Fitting a Helical Minibinder to a Cytophagales Ferredoxin

A patch of protein that mixes greasy side chains, charged groups and exposed backbone poses a chemical problem. Covering hydrocarbon is generally favorable, but a polar group that loses its water needs another partner. The site here, on a ferredoxin from Cytophagales, spreads such a mixture across strands, loops and helices.

The target sequence is: MGKDLTKVDKVILMCSGYTCTKKGSEEHILALRACIKDNALEDKVHTIKTLCMGQCESGPTLQVYPEGIWYKEMTIERAKSVITSHVMKGQLLDNILFKEGDAVMHPAEDLSSKTKK

The starting binder, 83 residues long, is: GDEEEIEFSQAIFRALRVLARGGNKELKRLVIIFLVALERYQEYKRNGSSKKAVERAYRAAKRAYNALKKYAKENGIDFDDYS

This is the structural model for those sequences.
């Protein structure tokens, strides 16, 4: 049975670029997805692994939409809190890098697969 | 060529702005489809997948992006202004 994307309430983008992966992003991505499943949120929360979004120095990063909140320095515990606090209770975590509308979003450095010419 | 690479870099930020705006379920669906397709293309490029797999993923991302742009235009949204 295919997922109905029109029922999605939140989209979470999780950096899986090289630098964030070296900082352990795979561990918190798995924890976040498990937490979504454990709380029966699969139909309402959609997750996407993204390549570098230009914030690798503050990585690992994670973004929640529609709020436009970019979280920095993600850990397993913070990933779980994104689900249990931010998504389920509307309570933001304290590791905000910036909020869309309050800061300029930076272009991702690794999105280019072809940089010449 | 090189405009295609620039287009995809800018396209991600335009897609994120659509997600932040909210409200339009179909536009949201099309953005998610595009981001997933782009994720696959970039992953295949990075991990050295076969040229056929990379090309197939590229075409899927382009189709999703074009469908997204078309829908946005038809609904009075200037997608190119989402920079």
């Amino acid at each position: 049975m295919g997922k109905d994307l029109t029922k999605v309430d939140k989209v979470i983008l999780m950096c899986s670029g090289y630098t964030c992966t070296k900082k352990g992003s795979e561990e918190h991505i798995l924890a976040l997805r498990a937490c979504i499943k454990d709380n029966a949120l699969e139909d309402k929360v959609h997750t996407i692994k993204t390549l570098c979004m230009g914030q690798c120095e503050s990585g690992p990063t994670l973004q929640v939409y529609p709020e436009g909140i970019w979280y920095k320095e993600m850990t397993i515990e913070r990933a779980k809190s994104v689900i249990t606090s931010h998504v389920m209770k509307g309570q933001l975590l304290d590791n905000i890098l910036f909020k869309e509308g309050d800061a300029v979003m930076h272009p991702a450095e690794d999105l280019s697969s072809k940089t010449k010419k | 060529g090189d405009e295609e690479e620039i287009e995809f870099s800018q396209a991600i930020f335009r897609a994120l702005r659509v997600l932040a705006r909210g409200g339009n379920k179909e536009l949201k669906r099309l953005v998610i489809i595009f981001l997933v397709a782009l994720e696959r293309y970039q992953e295949y490029k990075r991990n050295g997948s076969s040229k056929k797999a990379v090309e197939r993923a590229y075409r899927a991302a382009k189709r999703a992006y074009n469908a997204l742009k078309k829908y946005a235009k038809e609904n009075g949204i200037d997608f190119d202004d989402y920079s």

The binder meets the target with its first two helices. Each variant is made from, and compared with, the best design so far, called the working design. All structures and effects on binding here are computed, not measured.

What does Lys28→Phe do in the binder's second helix? The lysine hydrogen-bonds to the backbone of target Val8. The modelled interaction gets weaker. Phenylalanine lies against target Val8, Asp9, Lys10, Val11 and Pro66, but the binder shifts and its Leu19 leaves target Val11 and Tyr65. The ring's new contacts apparently fail to repay those it disrupts.

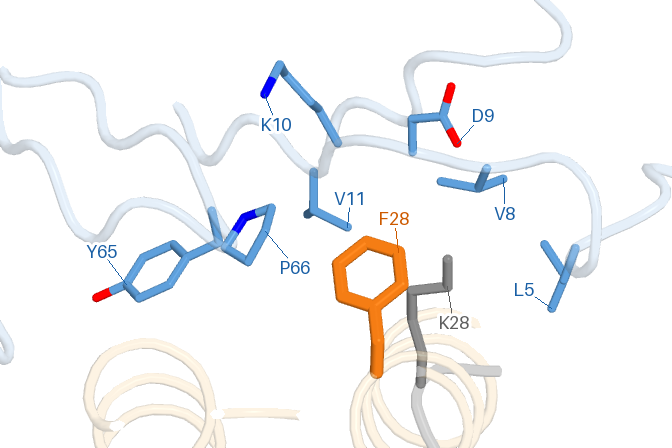
Lys28→Phe near target Val8, Val11 and Pro66, with the old side chain gray, the new one orange and target residues blue. The close-ups each come from a single predicted structure, whose polar contacts are dashed; the text goes by what most predictions agree on, which may be fewer bonds.

How does Leu19→Met fare in the first helix? Leucine rests on target Val11 and Tyr65. The modelled interaction becomes far weaker, and no reliable binding arrangement emerges. There are no new contacts to interpret, but since both residues are hydrophobic, leucine's branched shape may matter.

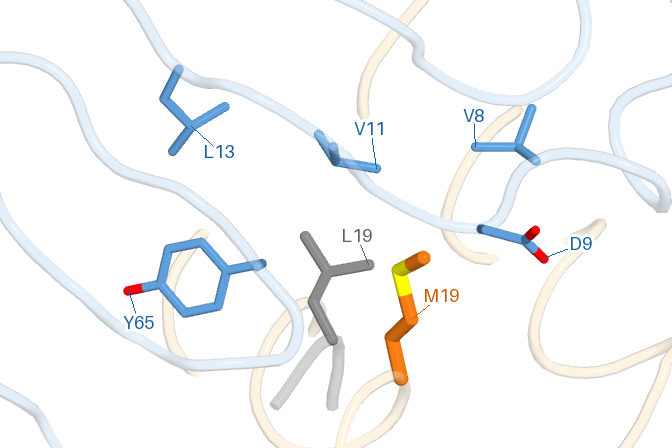
Leu19→Met with target Val11, Leu13 and Tyr65.

What about Ile12→Gln, also in the first helix, where isoleucine touches target Met53? The modelled interaction gets stronger, and this becomes the working design. Glutamine lies against target Thr50 as the binder shifts, while binder Lys28 and Arg46 gain hydrogen bonds to the backbones of target Thr6 and Ser16, respectively. The benefit may come from this reseating more than from glutamine's own contact.

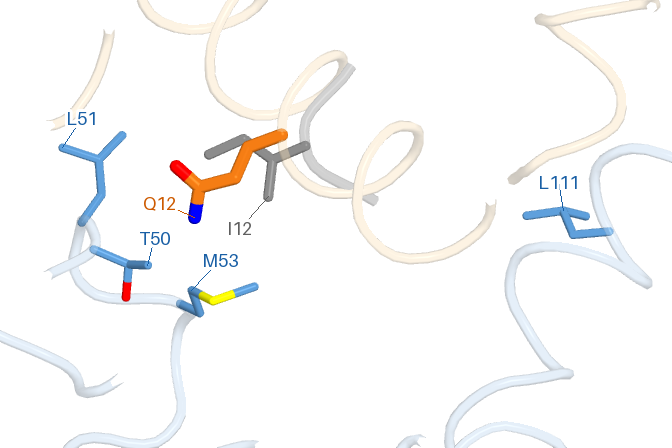
Ile12→Gln beside target Thr50, Leu51 and Met53.

What follows from Gln12→Met + Leu19→Met + Gly23→Lys + Ser83→Asn? Gln12 touches target Thr50 and Leu19 touches Val11 and Tyr65, while the other two, both in loops, have no lasting contact. The result is a much weaker modelled interaction. The binder moves, Met12 meets target Leu13, and Met19 only grazes Val11. Leu19→Met is the natural suspect, having done harm alone.

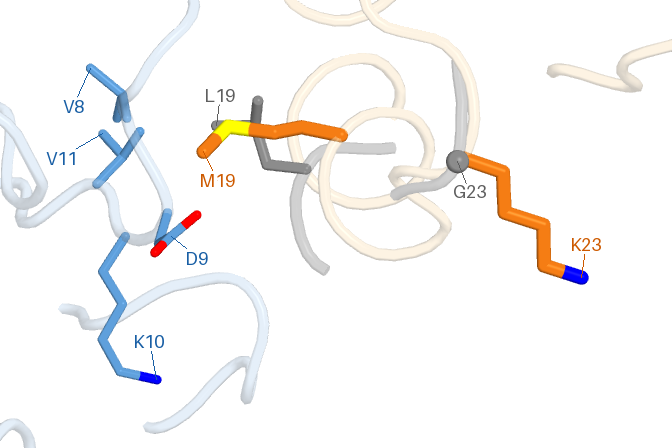
Leu19→Met and Gly23→Lys near target Val8, Asp9, Lys10 and Val11, with the old binder laid onto the new pose.

Where does Leu16→Gln + Ala20→Ser + Val36→Asn + Glu43→Tyr lead? On the target, Leu16 contacts Leu13 and Tyr65, Ala20 contacts Tyr65, Val36 contacts Ile48, and Glu43 forms a salt bridge with Lys49. The modelled interaction is about unchanged, so the working design stays. Gln16 hydrogen-bonds to target Tyr65, Asn36 does so to target His46, and Ser20 still touches Tyr65. The salt bridge goes, however, and binder Phe13 leaves target Met53 and Trp70. Gains and losses may cancel.

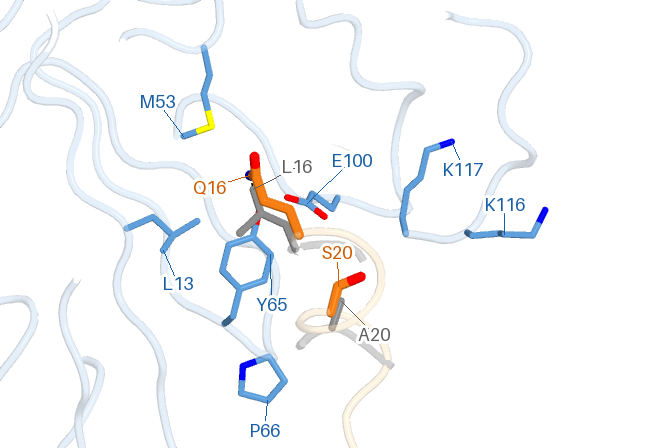
Leu16→Gln and Ala20→Ser near target Leu13, Met53, Tyr65 and Glu100.

What is the effect of Ile32→Ala + Arg46→Lys + Asp81→Pro + Ser83→Asn? Ile32, in the second helix, sits among target Leu5, Val8, Val11 and His46, and binder Arg46 bonds to the backbone of target Ser16. The other two have no stable contact. The modelled interaction weakens sharply, leaving no dependable pose. Alanine would plausibly leave a hollow in that largely hydrophobic cluster, though no mutation here is tested alone.

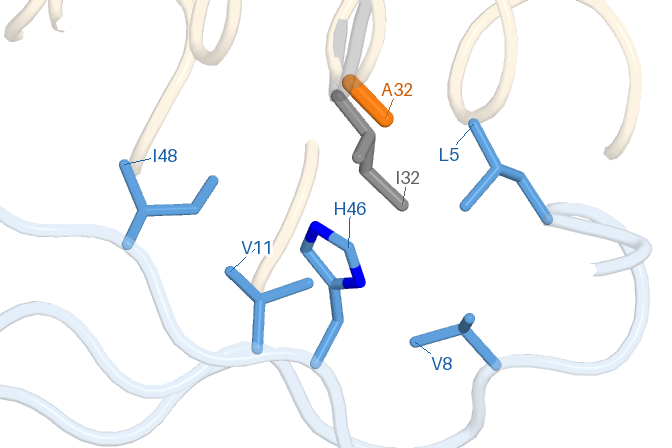
Ile32→Ala among target Leu5, Val8, Val11 and His46, with the variant laid onto the earlier design's pose.

How about Arg17→His + Leu19→Asn + Ala20→Met + Arg29→Asn? Arg17 forms a salt bridge with target Glu100, Leu19 and Ala20 share target Tyr65, with Leu19 also on Val11, and Arg29 lies along target Leu5 and Thr6. The modelled interaction is far weaker, and the binder's placement is uncertain. A polar residue at hydrophobic position 19 is one likely cause, but the others could contribute.

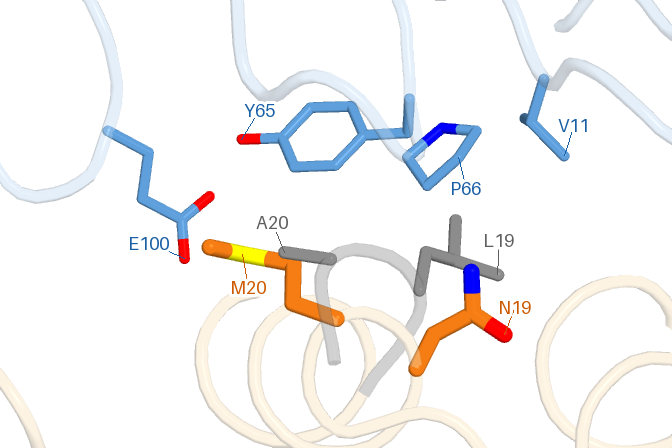
Ala20→Met and Leu19→Asn near target Val11, Tyr65 and Glu100, with the variant laid onto the earlier design's pose.

What happens with Gln42→Asp, where the second helix meets target Leu51? The modelled interaction holds about level, and the mutation is not kept. Aspartate still touches Leu51, suggesting that this contact tolerates a shorter, charged side chain.

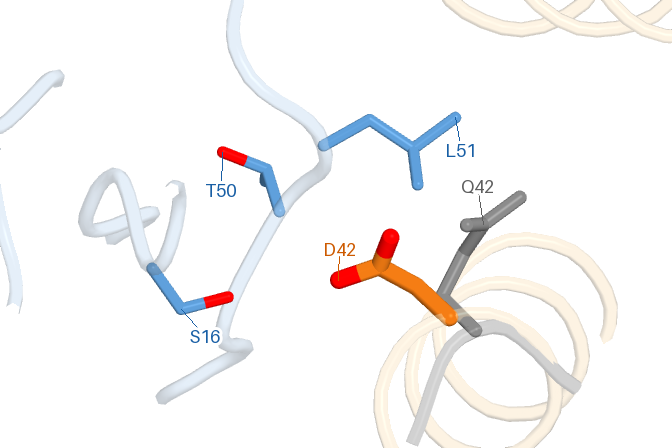
Gln42→Asp beside target Ser16, Thr50 and Leu51.

What comes of Leu16→Gln + Leu19→His + Arg29→Glu + Arg46→Gln? The leucines cover target Val11, Leu13 and Tyr65 between them, Arg29 touches target Leu5 and Thr6, and Arg46 bonds to the target's Ser16 backbone. This time the modelled interaction weakens. In a shifted pose, Gln16 keeps only Leu13, Glu29 keeps only Thr6, His19 just brushes target Pro66, and Gln46 has no steady partner. With so much contact lost, no single mutation can be blamed.

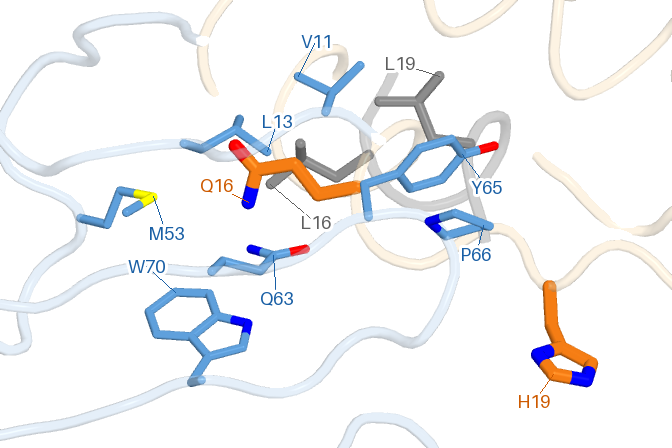
Leu16→Gln and Leu19→His near target Val11, Leu13, Tyr65 and Pro66.

What does Leu16→Ala do by itself, at the contact with target Leu13 and Tyr65? It makes little difference to the modelled interaction and is set aside. Alanine hardly reaches those residues, and binder Lys28 and Arg29 leave target Thr6. Meanwhile, binder Gln12 gains hydrogen bonds to the backbone of target Leu51 and Cys52. Less bulk may let the helix settle toward that loop, trading one set of contacts for another.

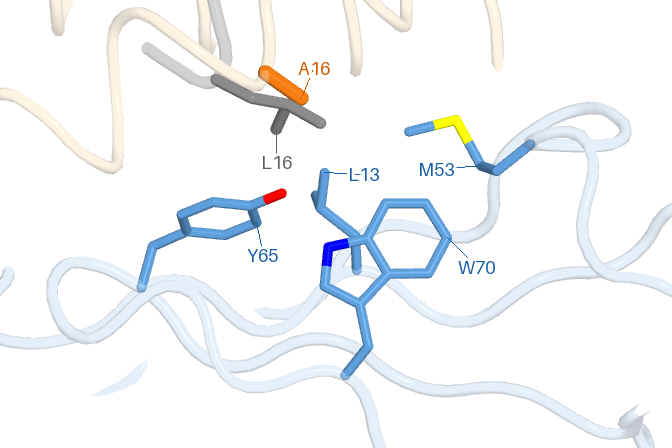
Leu16→Ala with target Leu13, Met53, Tyr65 and Trp70.

How does Lys28→Met compare? Lysine now hydrogen-bonds to the backbones of target Thr6 and Val8. A weaker modelled interaction results. Methionine finds no lasting contact, although binder Lys25 picks up the bond to Thr6. As with phenylalanine, a side chain unable to donate hydrogen bonds seems a poor match for this stretch of backbone.

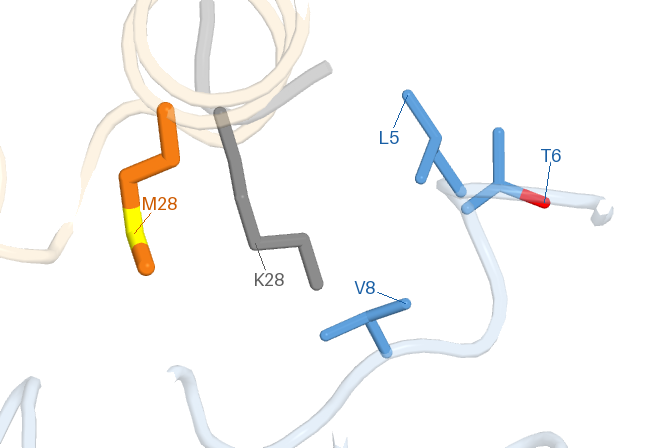
Lys28→Met near target Leu5, Thr6 and Val8.

What about Leu16→Ala + Gly23→Lys + Val36→Asp + Tyr41→Trp? Leu16 contacts target Leu13 and Tyr65, and Val36 contacts target Ile48, while Gly23 and Tyr41 have no steady partners. The modelled interaction strengthens, and all four enter the working design. Ala16 touches Tyr65, Asp36 hydrogen-bonds to target His46, Trp41 grazes target Leu51, and Lys23 stays free. Binder Gln12 again bonds to the Leu51 and Cys52 backbone, while Lys28 loses its backbone bonds. Since Leu16→Ala alone was neutral, its companions probably matter, with Asp36 a plausible but unproven contributor.

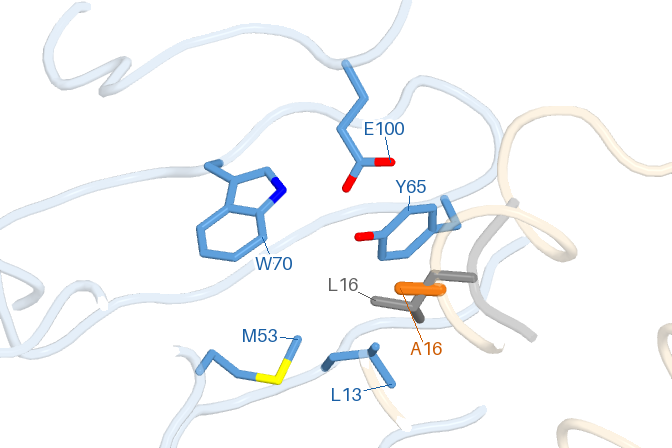
Leu16→Ala near target Leu13, Met53, Tyr65 and Glu100.

What does Glu5→Tyr do early in the first helix, where glutamate only skims target Leu51? The modelled interaction stays much the same, so the mutation is left out. Tyrosine lies against target Leu51 and Cys52 and hydrogen-bonds to the Cys52 backbone. Binder Arg46 loses a hydrogen bond to target Ser16, which may offset the gain.

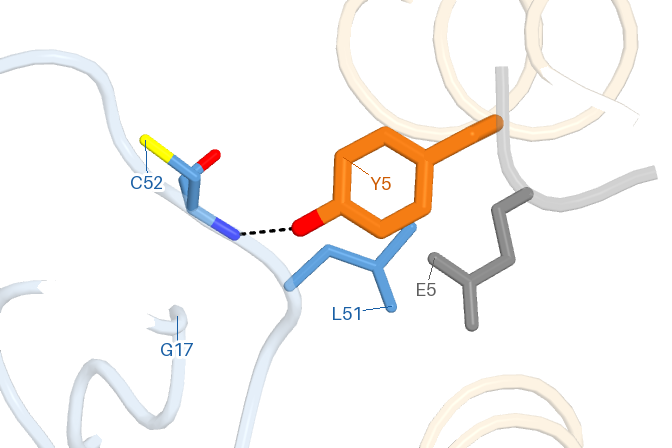
Glu5→Tyr beside target Gly17, Leu51 and Cys52.

And Leu19→Val, at the contact with target Val11 and Tyr65? The modelled interaction gets much weaker. Valine still touches both, but binder Ile32 loses target Val11 and binder Leu35 loses target Leu13. These small changes do not fully explain so large a drop, though leucine may help seat the neighboring helix.

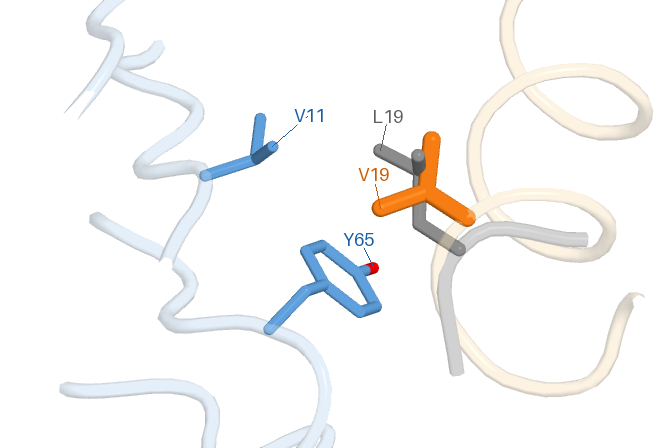
Leu19→Val with target Val11 and Tyr65.

What results from Glu5→Tyr + Phe13→Met + Arg29→Ile + Leu68→Ile? Glu5 skims target Leu51, Phe13 rests on target Met53 and Trp70, and Arg29 touches target Leu5. Leu68, in the third helix, has no regular target contact. The modelled interaction grows stronger, and the set is carried forward. Tyr5 again reaches Leu51 and the Cys52 backbone, Met13 keeps phenylalanine's partners, Ile29 covers both Leu5 and Thr6, and binder Trp41 settles onto Leu51. Better hydrophobic fit is a reasonable inference, but the credit cannot be divided, and Tyr5 alone was neutral.

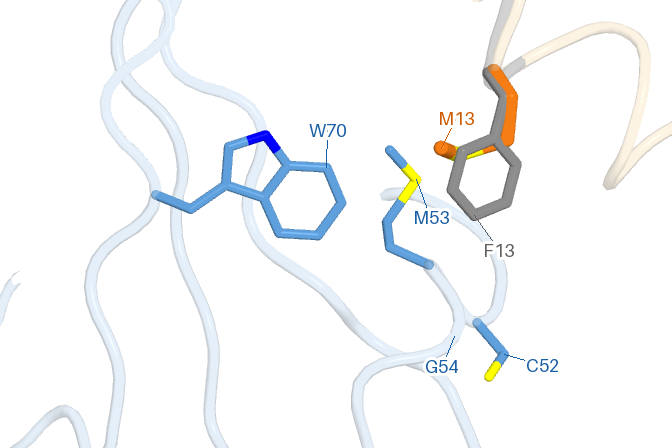
Phe13→Met near target Cys52, Met53 and Trp70.

How does Asp36→Asn fare, given aspartate's hydrogen bond to target His46? The modelled interaction is much weaker. The binder adopts a different pose, with asparagine against target Leu13 and Ile48. A carboxylate may hold the histidine better than an amide does. Yet Asn36 made that bond in an earlier, neutral variant, so the preference probably depends on the surrounding residues.

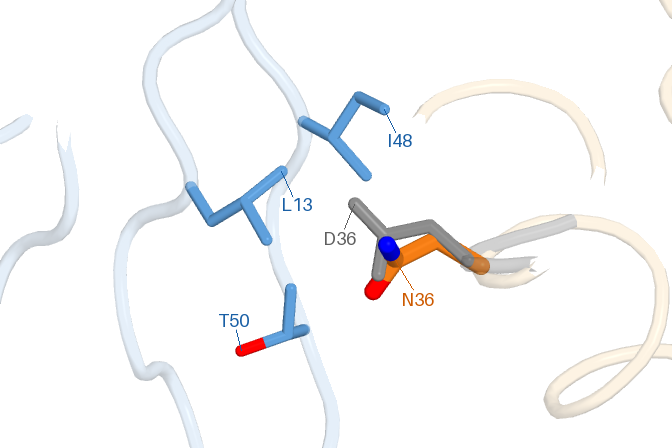
Asp36→Asn with target Leu13, Ile48 and Thr50, with the old binder laid onto the new pose.

What happens with Gln12→Asn + Met13→Asn + Ile32→Val + Asp36→Leu? On the target, Gln12 bonds to the Leu51 and Cys52 backbone, Met13 covers Met53 and Trp70, Ile32 meets Leu5, Val11 and His46, and Asp36 bonds to His46. The modelled interaction weakens greatly. Asn12 keeps the backbone bonds, but Asn13 only grazes Cys52, Val32 ends up at target Met105 and Leu111, and Leu36 touches His46 and Ile48 without a hydrogen bond. Several anchors probably give way together.

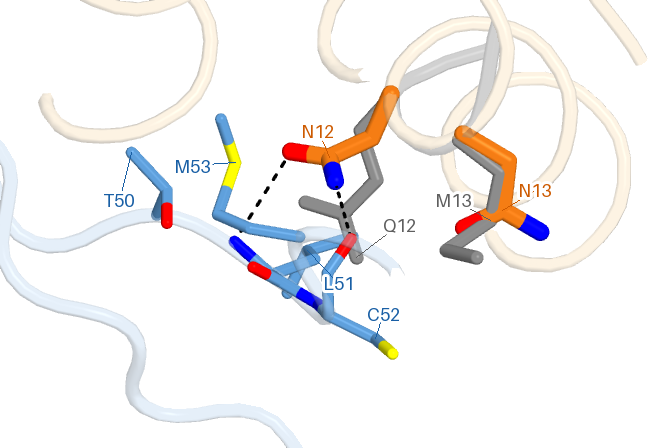
Gln12→Asn and Met13→Asn near target Thr50, Leu51, Cys52 and Met53, with the old binder laid onto the new pose.

The best design overall is therefore the one carrying Glu5→Tyr + Ile12→Gln + Phe13→Met + Leu16→Ala + Gly23→Lys + Arg29→Ile + Val36→Asp + Tyr41→Trp + Leu68→Ile. Its modelled interaction is far stronger than at the start, and its interface is predicted with confidence.

Its sequence is: GDEEYIEFSQAQMRAARVLARGKNKELKILVIIFLDALERWQEYKRNGSSKKAVERAYRAAKRAYNAIKKYAKENGIDFDDYS

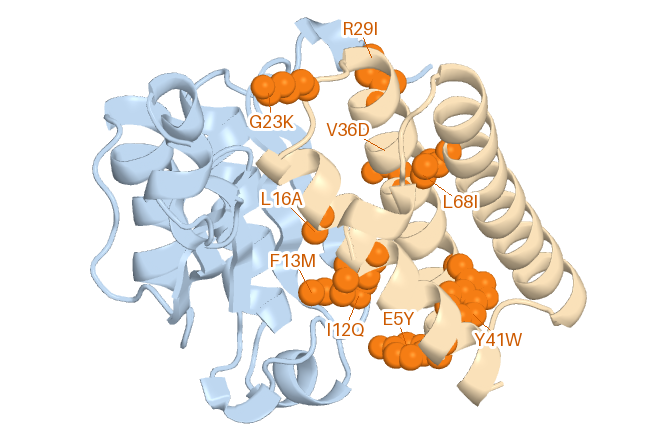
The final complex, with the target pale blue, the binder pale orange and side chains that differ from the start as orange spheres.

The predictions favor a hydrophobic center with well-placed polar partners around it. Binder Leu19, on target Val11, Leu13 and Tyr65, is the clearest requirement: even methionine and valine are costly. Ile32 and Leu35 extend that center to target Leu5 and Ile48, and both variants that shrink Ile32 fare badly, though alongside other mutations. Hydrophobic residues at binder positions 13 and 29 cover target Met53 and Trp70, and Leu5 and Thr6, respectively, while alanine suffices at 16.

For the polar contacts, the predictions favor Asp36 facing target His46 and Gln12 facing the Leu51 and Cys52 backbone, with binder Tyr5 and Trp41 resting on Leu51. Binder Glu39 and Glu43 pair with target Arg33 and Lys49, respectively, and binder Arg46 reaches the target's Ser16 backbone. The changes to avoid, by these predictions, are replacing Leu19, swapping Asp36 for asparagine in the final setting, and making position 28 hydrophobic while its lysine is bonded to the target's backbone.